Scientist: This site on a TIGR03067 domain-containing protein from Planctomycetota mixes greasy side chains with charged loops. How does a nanobody cover the former while satisfying the polar groups of the latter?

The target is: MHRLICVLLLAGACLAAQPSEEAVKKELKLFQGKWEAVAAQGFDGKAPTAVELQLTMLIIEGEKFTMKTGSLDIKATFTVDPTKKPKHIDVFFGDGKDNVMRGIYEIKGDMRKSCFAEPGKDRPDKFRKEKGFMTMEWRQAK

The starting nanobody is: QVQLVETGGGLVQPGGSLRLSCTASGFDVKFYFGTWYRQAPGKQRELVAVISSDGGETNYTDSVRGRFTISRDNTKNMVYLQMNSLKPEDTAVYYCNVLFRVSWGQGTQVTVSS

Computed backbone of the complex, before any changes:
């Protein structure tokens, strides 16, 4: 214990051990709860109808999300890295790594937006509204 | 460039069966969740079945659970819907898609009538 403290002091403030893990935990708290879809664009560059969008809700509990579509639920897990610029999000459908959607996100107040590449493709480096990328904008519900 | 074409619809009596096929072109369906939707006259299009990329997980609406089976053949780039014990309320245009695409094909008409 005492020797670890001395090493941390010599290495400076960057040895505030695992700030990225604490940052991830804090960031996940911002995700929790119910989110209503405000805008979307699918991988084909098209937007859903206003009715389809209104029926779409996302419920986030821990690292799990449930997307409600009005008729049945689609479940996935996700991870975030808020230390990246833009911040990173990965969404996993099923058990295989081949099903990962790699994306970026931004949270501002009660609004969250995300942009994902197609499954198995490289993460986008910026928000894009074009074919090959899915975008979602969510408002946190009360 | 990307297409999903539905086939296999038709007219069938109550209690009958149909098998719908979805042929994907311009992309590999194996990377995506497969979906079947339906739209009855005057109603909103609804998601009725979903299947994971590898086929290991499926889900259905309560109205079709136990009667419909979604399946896939990734080597043929196809998704299927086996519809058994058909009822008049299953009458609709059926559409296949993959998760997070919003464009629709022509669909295939299923009519359940005596």
């Amino acid at each position: 214990m005492h020797r670890l403290i001395c090493v941390l002091l010599l290495a400076g403030a960057c040895l505030a051990a695992q700030p990225s893990e604490e940052a991830v935990k804090k960031e996940l708290k911002l995700f929790q709860g119910k989110w209503e879809a405000v805008a979307a664009q699918g991988f084909d560059g098209k937007a859903p109808t206003a009715v389809e969008l209104q029926l779409t809700m996302l419920i986030i509990e821990g690292e799990k999300f449930t997307m409600k579509t009005g008729s049945l639920d689609i479940k996935a897990t996700f991870t975030v890295d808020p230390t990246k610029k833009p911040k990173h999000i990965d969404v996993f459908f099923g058990d295989g790594k081949d099903n990962v959607m790699r994306g970026i996100y931004e949270i501002k107040g009660d609004m969250r937006k995300s942009c994902f590449a197609e499954p198995g493709k490289d993460r986008p480096d910026k928000f894009r509204k074009e074919k090959g990328f899915m975008t979602m904008e969510w408002r946190q519900a009360k | 460039q990307v297409q999903l074409v539905e086939t296999g619809g038709g007219l069938v009596q109550p209690g009958g069966s149909l098998r719908l096929s979805c042929t994907a072109s311009g992309f590999d369906v194996k990377f995506y969740f497969g979906t079947w939707y339906r739209q009855a006259p005057g109603k909103q299009r609804e998601l009725v079945a979903v299947i994971s990329s590898d086929g290991g997980e499926t889900n259905y609406t309560d109205s079709v659970r136990g009667r419909f089976t979604i399946s896939r053949d990734n080597t043929k780039n196809m998704v299927y819907l086996q519809m058994n014990s058909l009822k008049p309320e299953d009458t609709a245009v059926y559409y296949c898609n993959v998760l997070f695409r919003v464009s629709w094909g022509q669909g295939t008409q299923v009519t359940v009538s005596s």

Colleague: All the structures and binding effects here are computed, not measured. Numbering runs sequentially along each chain, without an antibody scheme. Initially, the binder's CDR3 loop sets Phe100 among target Phe43, Met67, Phe93, Met101 and Met134, while CDR2 and the framework cover target Leu72. Each variant is compared with the template, our best design so far.

Scientist: Is the variant with tyrosine in place of Asn59 predicted to bind more strongly?

Colleague: No, it appears to bind more weakly. This CDR2 asparagine only grazes target Leu72 and Asp73. Tyrosine rests against Asp73, but binder Leu47 and Thr61 lose their contacts with target Ser71.

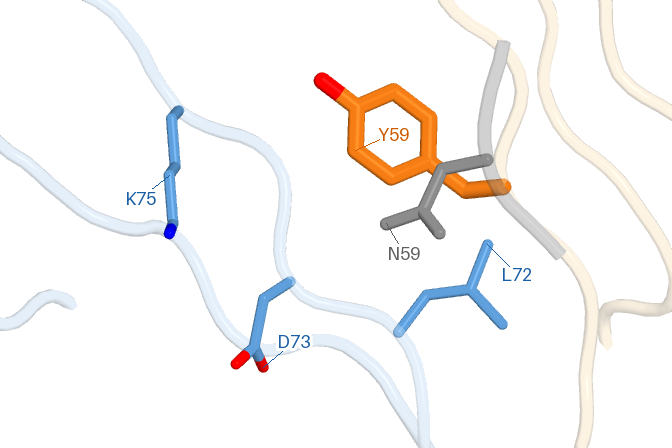
Tyrosine in place of Asn59 near target Leu72, Asp73 and Lys75, with the old side chain gray, the new one orange and target residues blue. Dashes in these pictures mark polar contacts in a single prediction; some don't hold up in repeat predictions, and the text doesn't count them.

Scientist: Should glutamine in place of Asn59, with leucine in place of Phe100, go into affinity maturation?

Colleague: No; the pair seems to undermine predicted binding severely. Glutamine hardly reaches the target. Leucine loses target Met67 and Phe93 and the backbone hydrogen bond to Phe43. It may underfill the pocket, though neither swap is isolated.

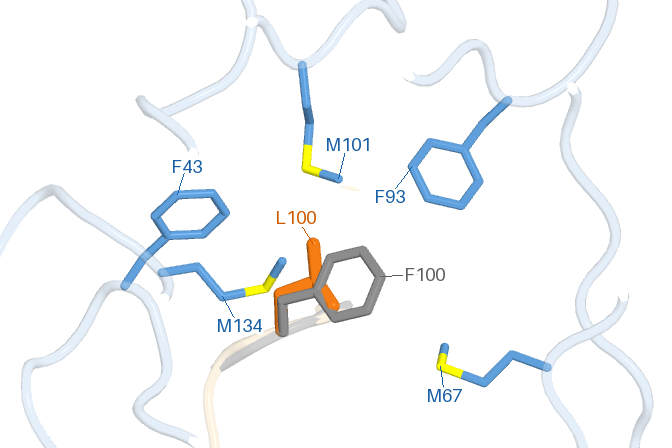
Leucine in place of Phe100, among target Phe43, Met67, Phe93, Met101 and Met134.

Scientist: Suppose I drop the variant with histidine in place of Tyr32, arginine in place of Phe33 and serine in place of Val102. Would I miss a better binder?

Colleague: No, drop it; predicted binding declines sharply. In CDR1, Tyr32 hydrogen-bonds to target Glu118 and Phe33 meets target Phe93, while CDR3's Val102 lies along target Lys46 to Pro48. The variant cannot be placed reliably, so its contacts are unknown.

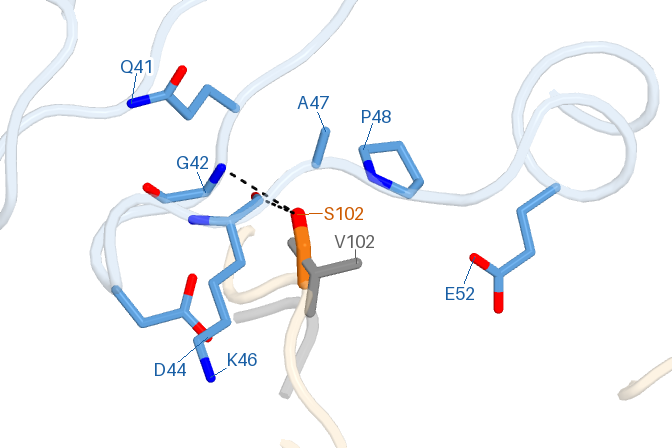
Serine in place of Val102, near target Asp44, Lys46, Ala47 and Pro48.

Scientist: Is phenylalanine in place of Val50 predicted to strengthen binding?

Colleague: No, it appears to weaken it. Both side chains lean on target Leu72 from CDR2, so the larger ring finds no new partner. The contacts don't explain the decline.

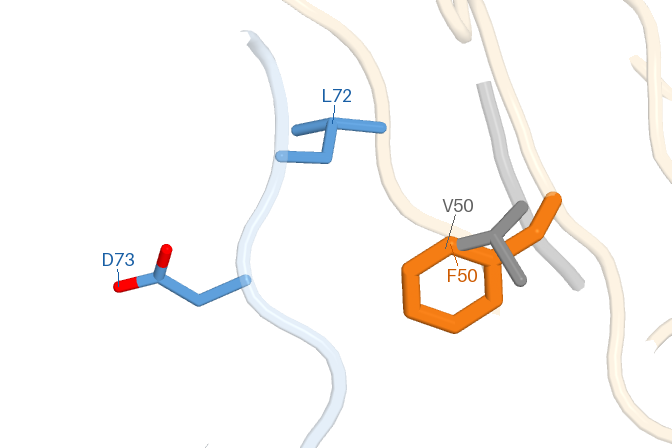
Phenylalanine in place of Val50, beside target Leu72 and Asp73.

Scientist: Should proline in place of Phe31, methionine in place of Phe33 and serine in place of Arg101 go forward?

Colleague: No; they seem to undermine modelled binding badly. The original residues respectively brush target Pro119, cover Phe93 and lie against Asp44. No dependable arrangement emerges for the variant, and I can't single out a cause.

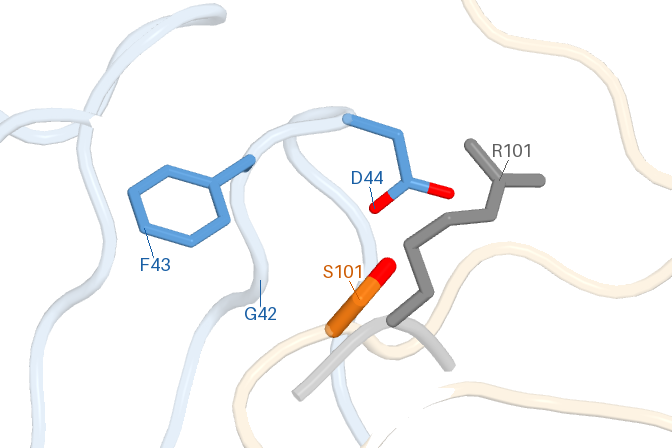
Serine in place of Arg101, near target Gly42, Phe43 and Asp44.

Scientist: Would dropping asparagine in place of Arg101, paired with tryptophan in place of Ser103, mean missing a better binder?

Colleague: No; expected binding falls steeply. Both original residues touch target Asp44, with Ser103 hydrogen-bonding through backbone and side chain. Tryptophan may be too bulky there, but the modelled complex is too uncertain to tell.

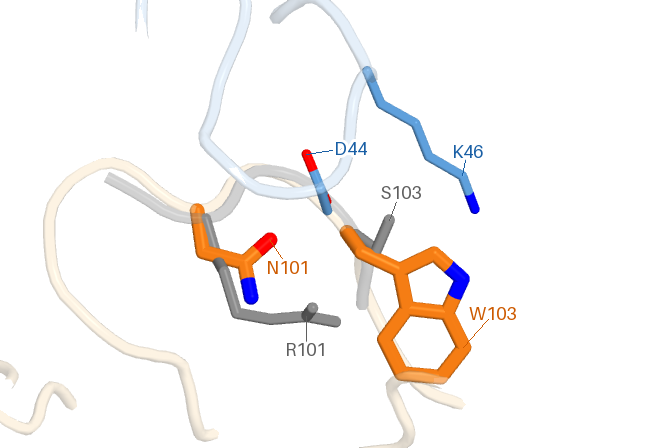
Tryptophan in place of Ser103 and asparagine in place of Arg101, near target Asp44 and Lys46.

Scientist: Is tyrosine in place of both Leu99 and Phe100 predicted to bind more strongly?

Colleague: No, it appears far weaker. Binder position 99 keeps target Ile74 but trades Phe93 for Met67, which position 100 loses. Two hydroxyl-bearing rings may suit this greasy patch poorly.

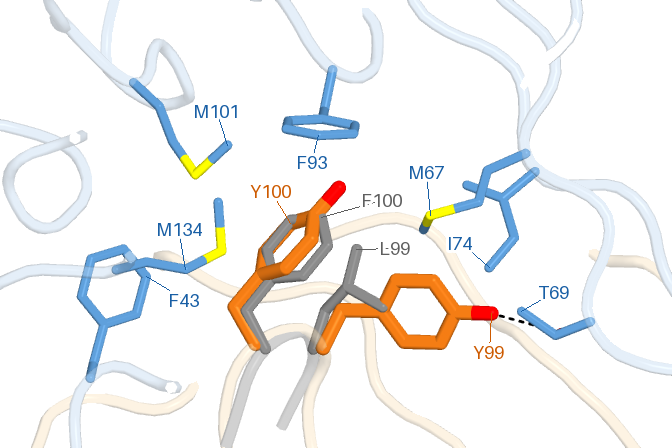
Tyrosines in place of Leu99 and Phe100, among target Phe43, Met67, Ile74 and Phe93.

Scientist: Should methionine in place of Asn59, isoleucine in place of Phe100 and glutamate in place of Ser103 enter maturation?

Colleague: No; predicted binding suffers greatly. The swaps remove the pocket's aromatic occupant and replace a hydrogen-bond partner of target Asp44 with another acid. Either could hurt, but there is no trustworthy structure to check.

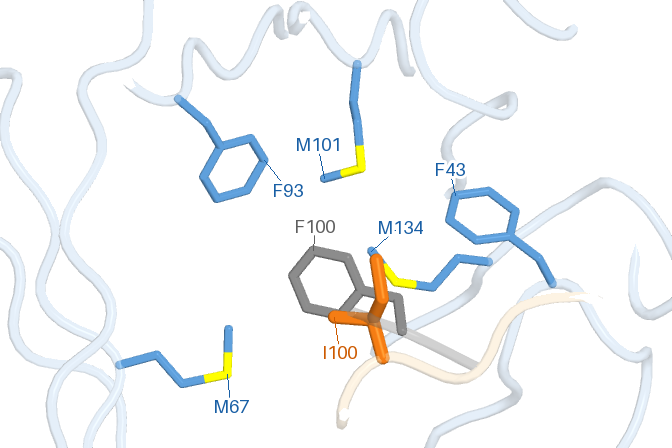
Isoleucine in place of Phe100, with target Phe43, Met67, Phe93, Met101 and Met134.

Scientist: If I drop tyrosine in place of Phe100 on its own, do I miss a better binder?

Colleague: No, drop it; computed binding declines sharply. Tyrosine keeps the same five target neighbours and the backbone bond, though the framework loses target Ser71. My inference is that burying a hydroxyl among nonpolar side chains costs hydration without repaying it.

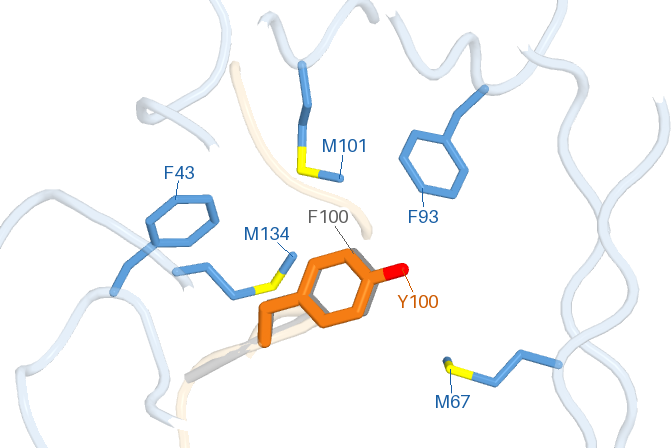
Tyrosine in place of Phe100, among target Phe43, Met67, Phe93, Met101 and Met134.

Scientist: Is tryptophan in place of both Leu99 and Phe100 predicted to tighten binding?

Colleague: No, it appears much weaker. The rings newly reach target Thr69 and Met136, but the nanobody shifts, losing hydrogen bonds to target Glu118 and Ser71. Together they probably exceed the available room.

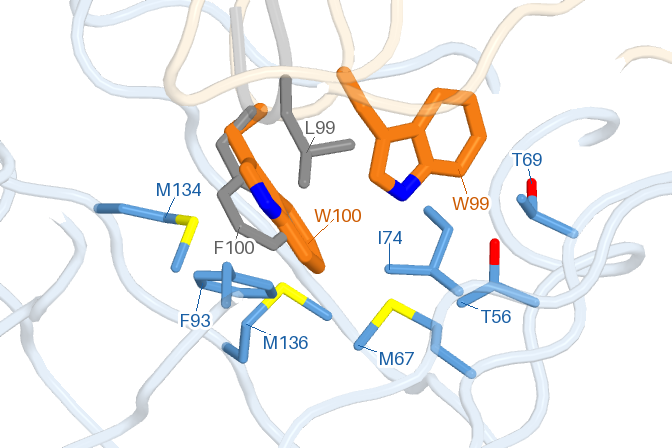
Tryptophans in place of Leu99 and Phe100, near target Met67, Thr69, Ile74, Phe93 and Met136.

Scientist: Should aspartate in place of Val102 go forward?

Colleague: Yes; it seems to boost predicted binding, and joins the template. Valine lies along the target loop with a backbone bond to Asp44. Aspartate keeps that bond and adds hydrogen bonds to the backbone of target Gly42, Phe43, Asp44 and Lys46, plausibly outweighing repulsion from Asp44. The target Ser71 contacts vanish here too, so their loss alone is a poor explanation for earlier declines.

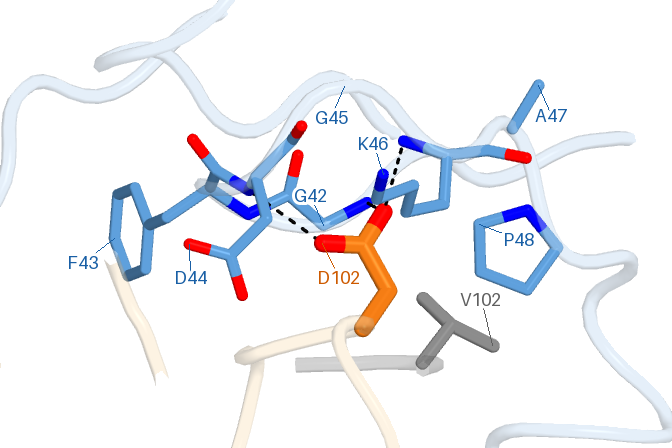
Aspartate in place of Val102, beside target Gly42 through Pro48.

Scientist: I'm tempted to drop proline in place of Ser53. Would I miss a better binder?

Colleague: No, it is predicted to bind about the same, so the template stands. CDR2 exchanges a hydrogen bond to target Asn99 for packing against Asn99 and Phe93, while binder Leu99 loses target Phe93. The trade apparently balances.

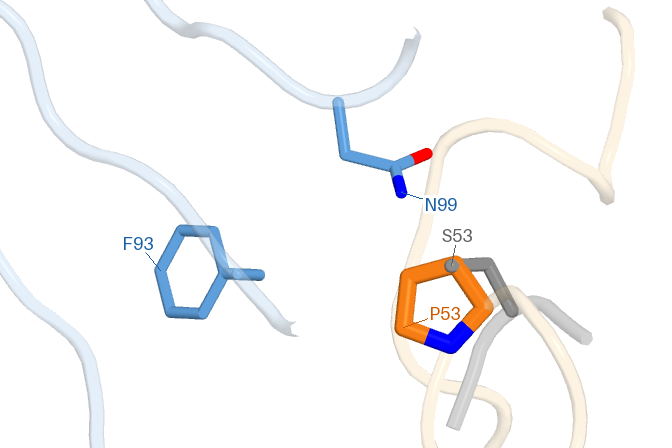
Proline in place of Ser53, beside target Phe93 and Asn99.

Scientist: Is proline in place of Ser53, plus asparagine in place of Asp102, predicted to bind more strongly?

Colleague: Yes, it appears to, and both enter the template. Proline packs as before and was neutral alone, which points to asparagine, at least in this pairing. It makes fewer hydrogen bonds than aspartate but keeps those to target Asp44 and the Lys46 backbone. Removing a negative charge beside Asp44 probably more than compensates.

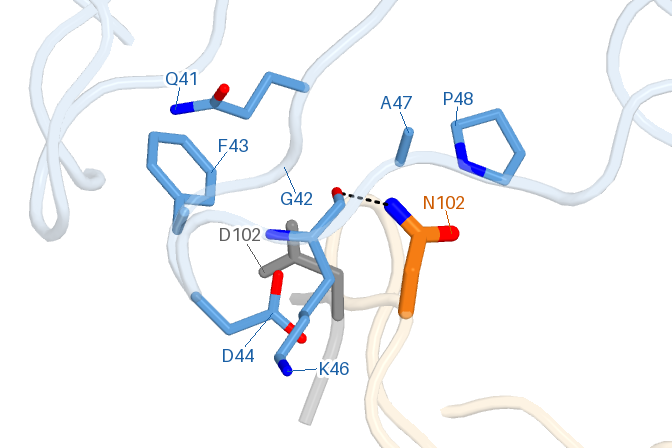
Asparagine in place of Asp102, near target Asp44, Lys46, Ala47 and Pro48.

Scientist: Should proline in place of Asn102 enter maturation?

Colleague: No; it seems to undermine modelled binding severely. Proline merely touches target Asp44, losing both hydrogen bonds and the packing along Lys46 to Pro48. Its missing backbone NH and rigid ring could explain that. Binder Arg45 also loses its salt bridge to target Glu52.

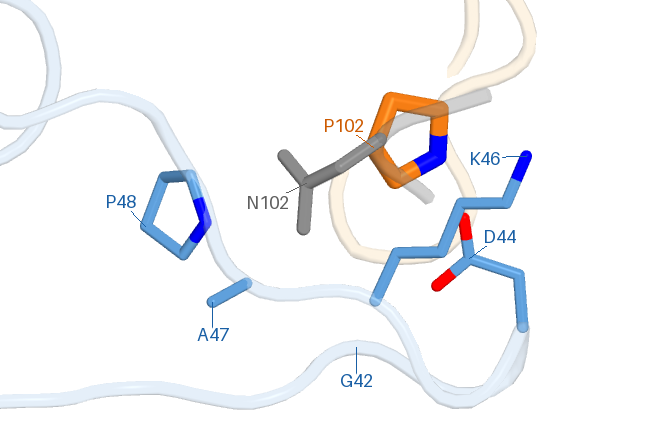
Proline in place of Asn102, near target Asp44, Lys46, Ala47 and Pro48.

Scientist: Would dropping isoleucine in place of Asn59 cost me a better binder?

Colleague: No, drop it; predicted binding declines. In this template, Asn59 touches target Leu72 and hydrogen-bonds to the Asp73 backbone. Isoleucine keeps only the packing, suggesting that the amide matters.

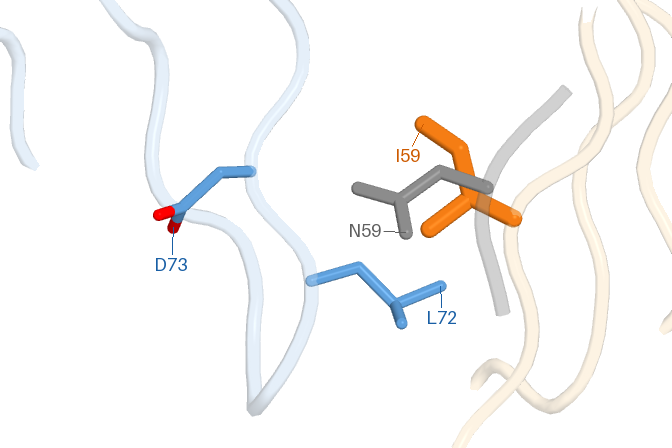
Isoleucine in place of Asn59, beside target Leu72 and Asp73.

Scientist: Are glycine in place of Tyr32, isoleucine in place of Val50 and glutamine in place of Leu99 predicted to strengthen binding?

Colleague: No, together they appear far weaker. Glycine gives up target Phe43 and Pro119, and glutamine only skims Met67 and Ile74, where leucine packed. Isoleucine retains target Leu72 and Ile74. Lost nonpolar coverage is a likely cause, though no swap is isolated.

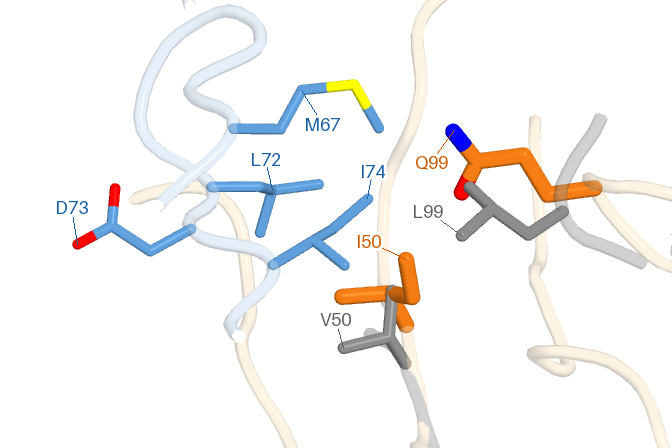
Isoleucine in place of Val50 and glutamine in place of Leu99, near target Met67, Leu72 and Ile74.

Scientist: Should valine in place of Phe33, histidine in place of Ser52 and tyrosine in place of Arg101 go forward?

Colleague: Yes; they seem to boost predicted binding, and all join the template. Valine still touches target Phe93. Where serine had no stable partner, histidine meets target Lys75 and hydrogen-bonds to the Phe93 backbone. Tyrosine keeps target Asp44, adds Phe43 and hydrogen-bonds to Glu118. The added contacts may explain the gain, but I can't divide the credit.

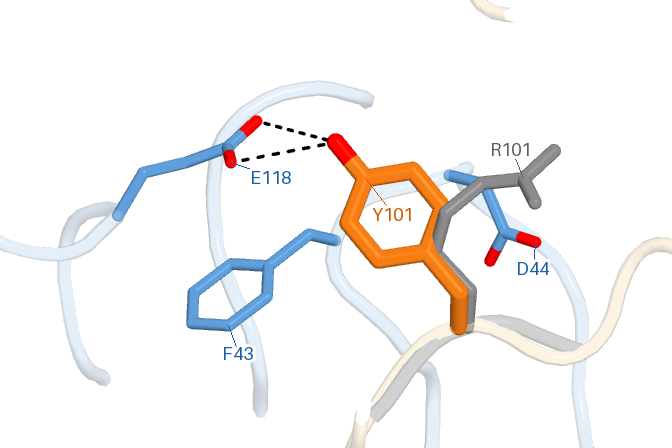
Tyrosine in place of Arg101, among target Phe43, Asp44 and Glu118.

Scientist: If I drop phenylalanine in place of Val33 with arginine in place of Pro53, do I miss a better binder?

Colleague: No; expected binding declines. Position 33 touches target Phe93 either way. Arginine hydrogen-bonds to target Asn99 and the Asp98 backbone but leaves Phe93, and binder Phe31 loses target Asp98 and Asn99. The new bonds may not repay the lost packing.

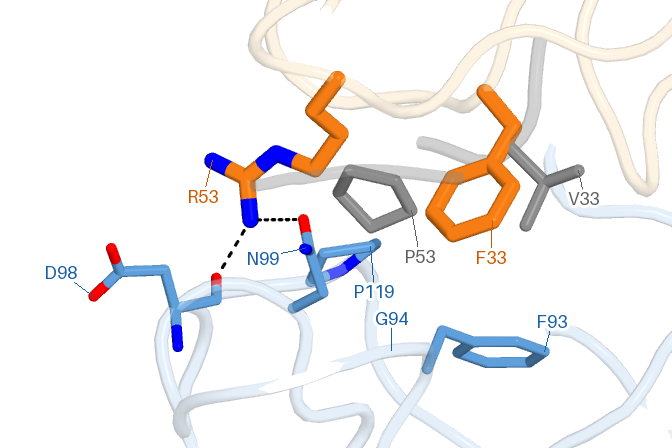
Arginine in place of Pro53 and phenylalanine in place of Val33, near target Phe93, Asp98 and Asn99.

Scientist: Which design comes out best overall?

Colleague: The template carrying Val33, His52, Pro53, Tyr101 and Asn102, which is predicted to bind far better than the start.

Its sequence is: QVQLVETGGGLVQPGGSLRLSCTASGFDVKFYVGTWYRQAPGKQRELVAVIHPDGGETNYTDSVRGRFTISRDNTKNMVYLQMNSLKPEDTAVYYCNVLFYNSWGQGTQVTVSS

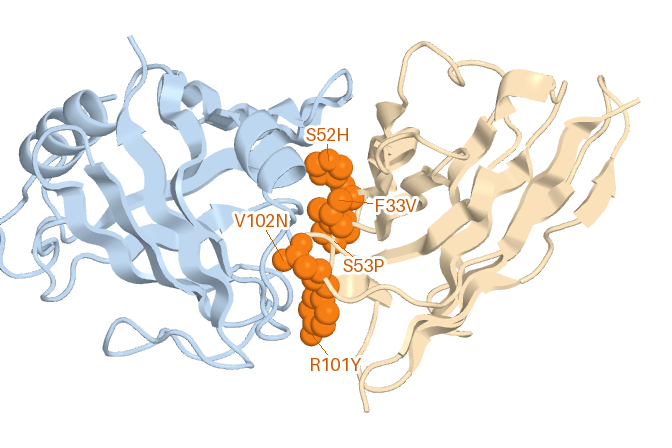
The whole final complex, with the target pale blue, the binder pale orange and side chains that differ from the start as orange spheres.

Scientist: So what does this target want from a binder?

Colleague: The predictions favor a CDR3 with phenylalanine at 100 in the aromatic, methionine-rich pocket and leucine beside it at 99. Around target Asp44, they favor neutral hydrogen-bonding partners: asparagine at 102, accompanied by binder Tyr101 and Ser103. In the best model, binder Tyr32 bonds to target Glu118, compact binder Val33 and Pro53 cover target Phe93, and binder His52 and Asn59 bond to the target's backbone.

They disfavor tyrosine at 100, proline at 102, phenylalanine at 50, and tyrosine or isoleucine at 59. Aliphatic residues at 100, and bulkier or more polar ones at 99 or 103, also look unfavorable, though that evidence comes only from combined swaps.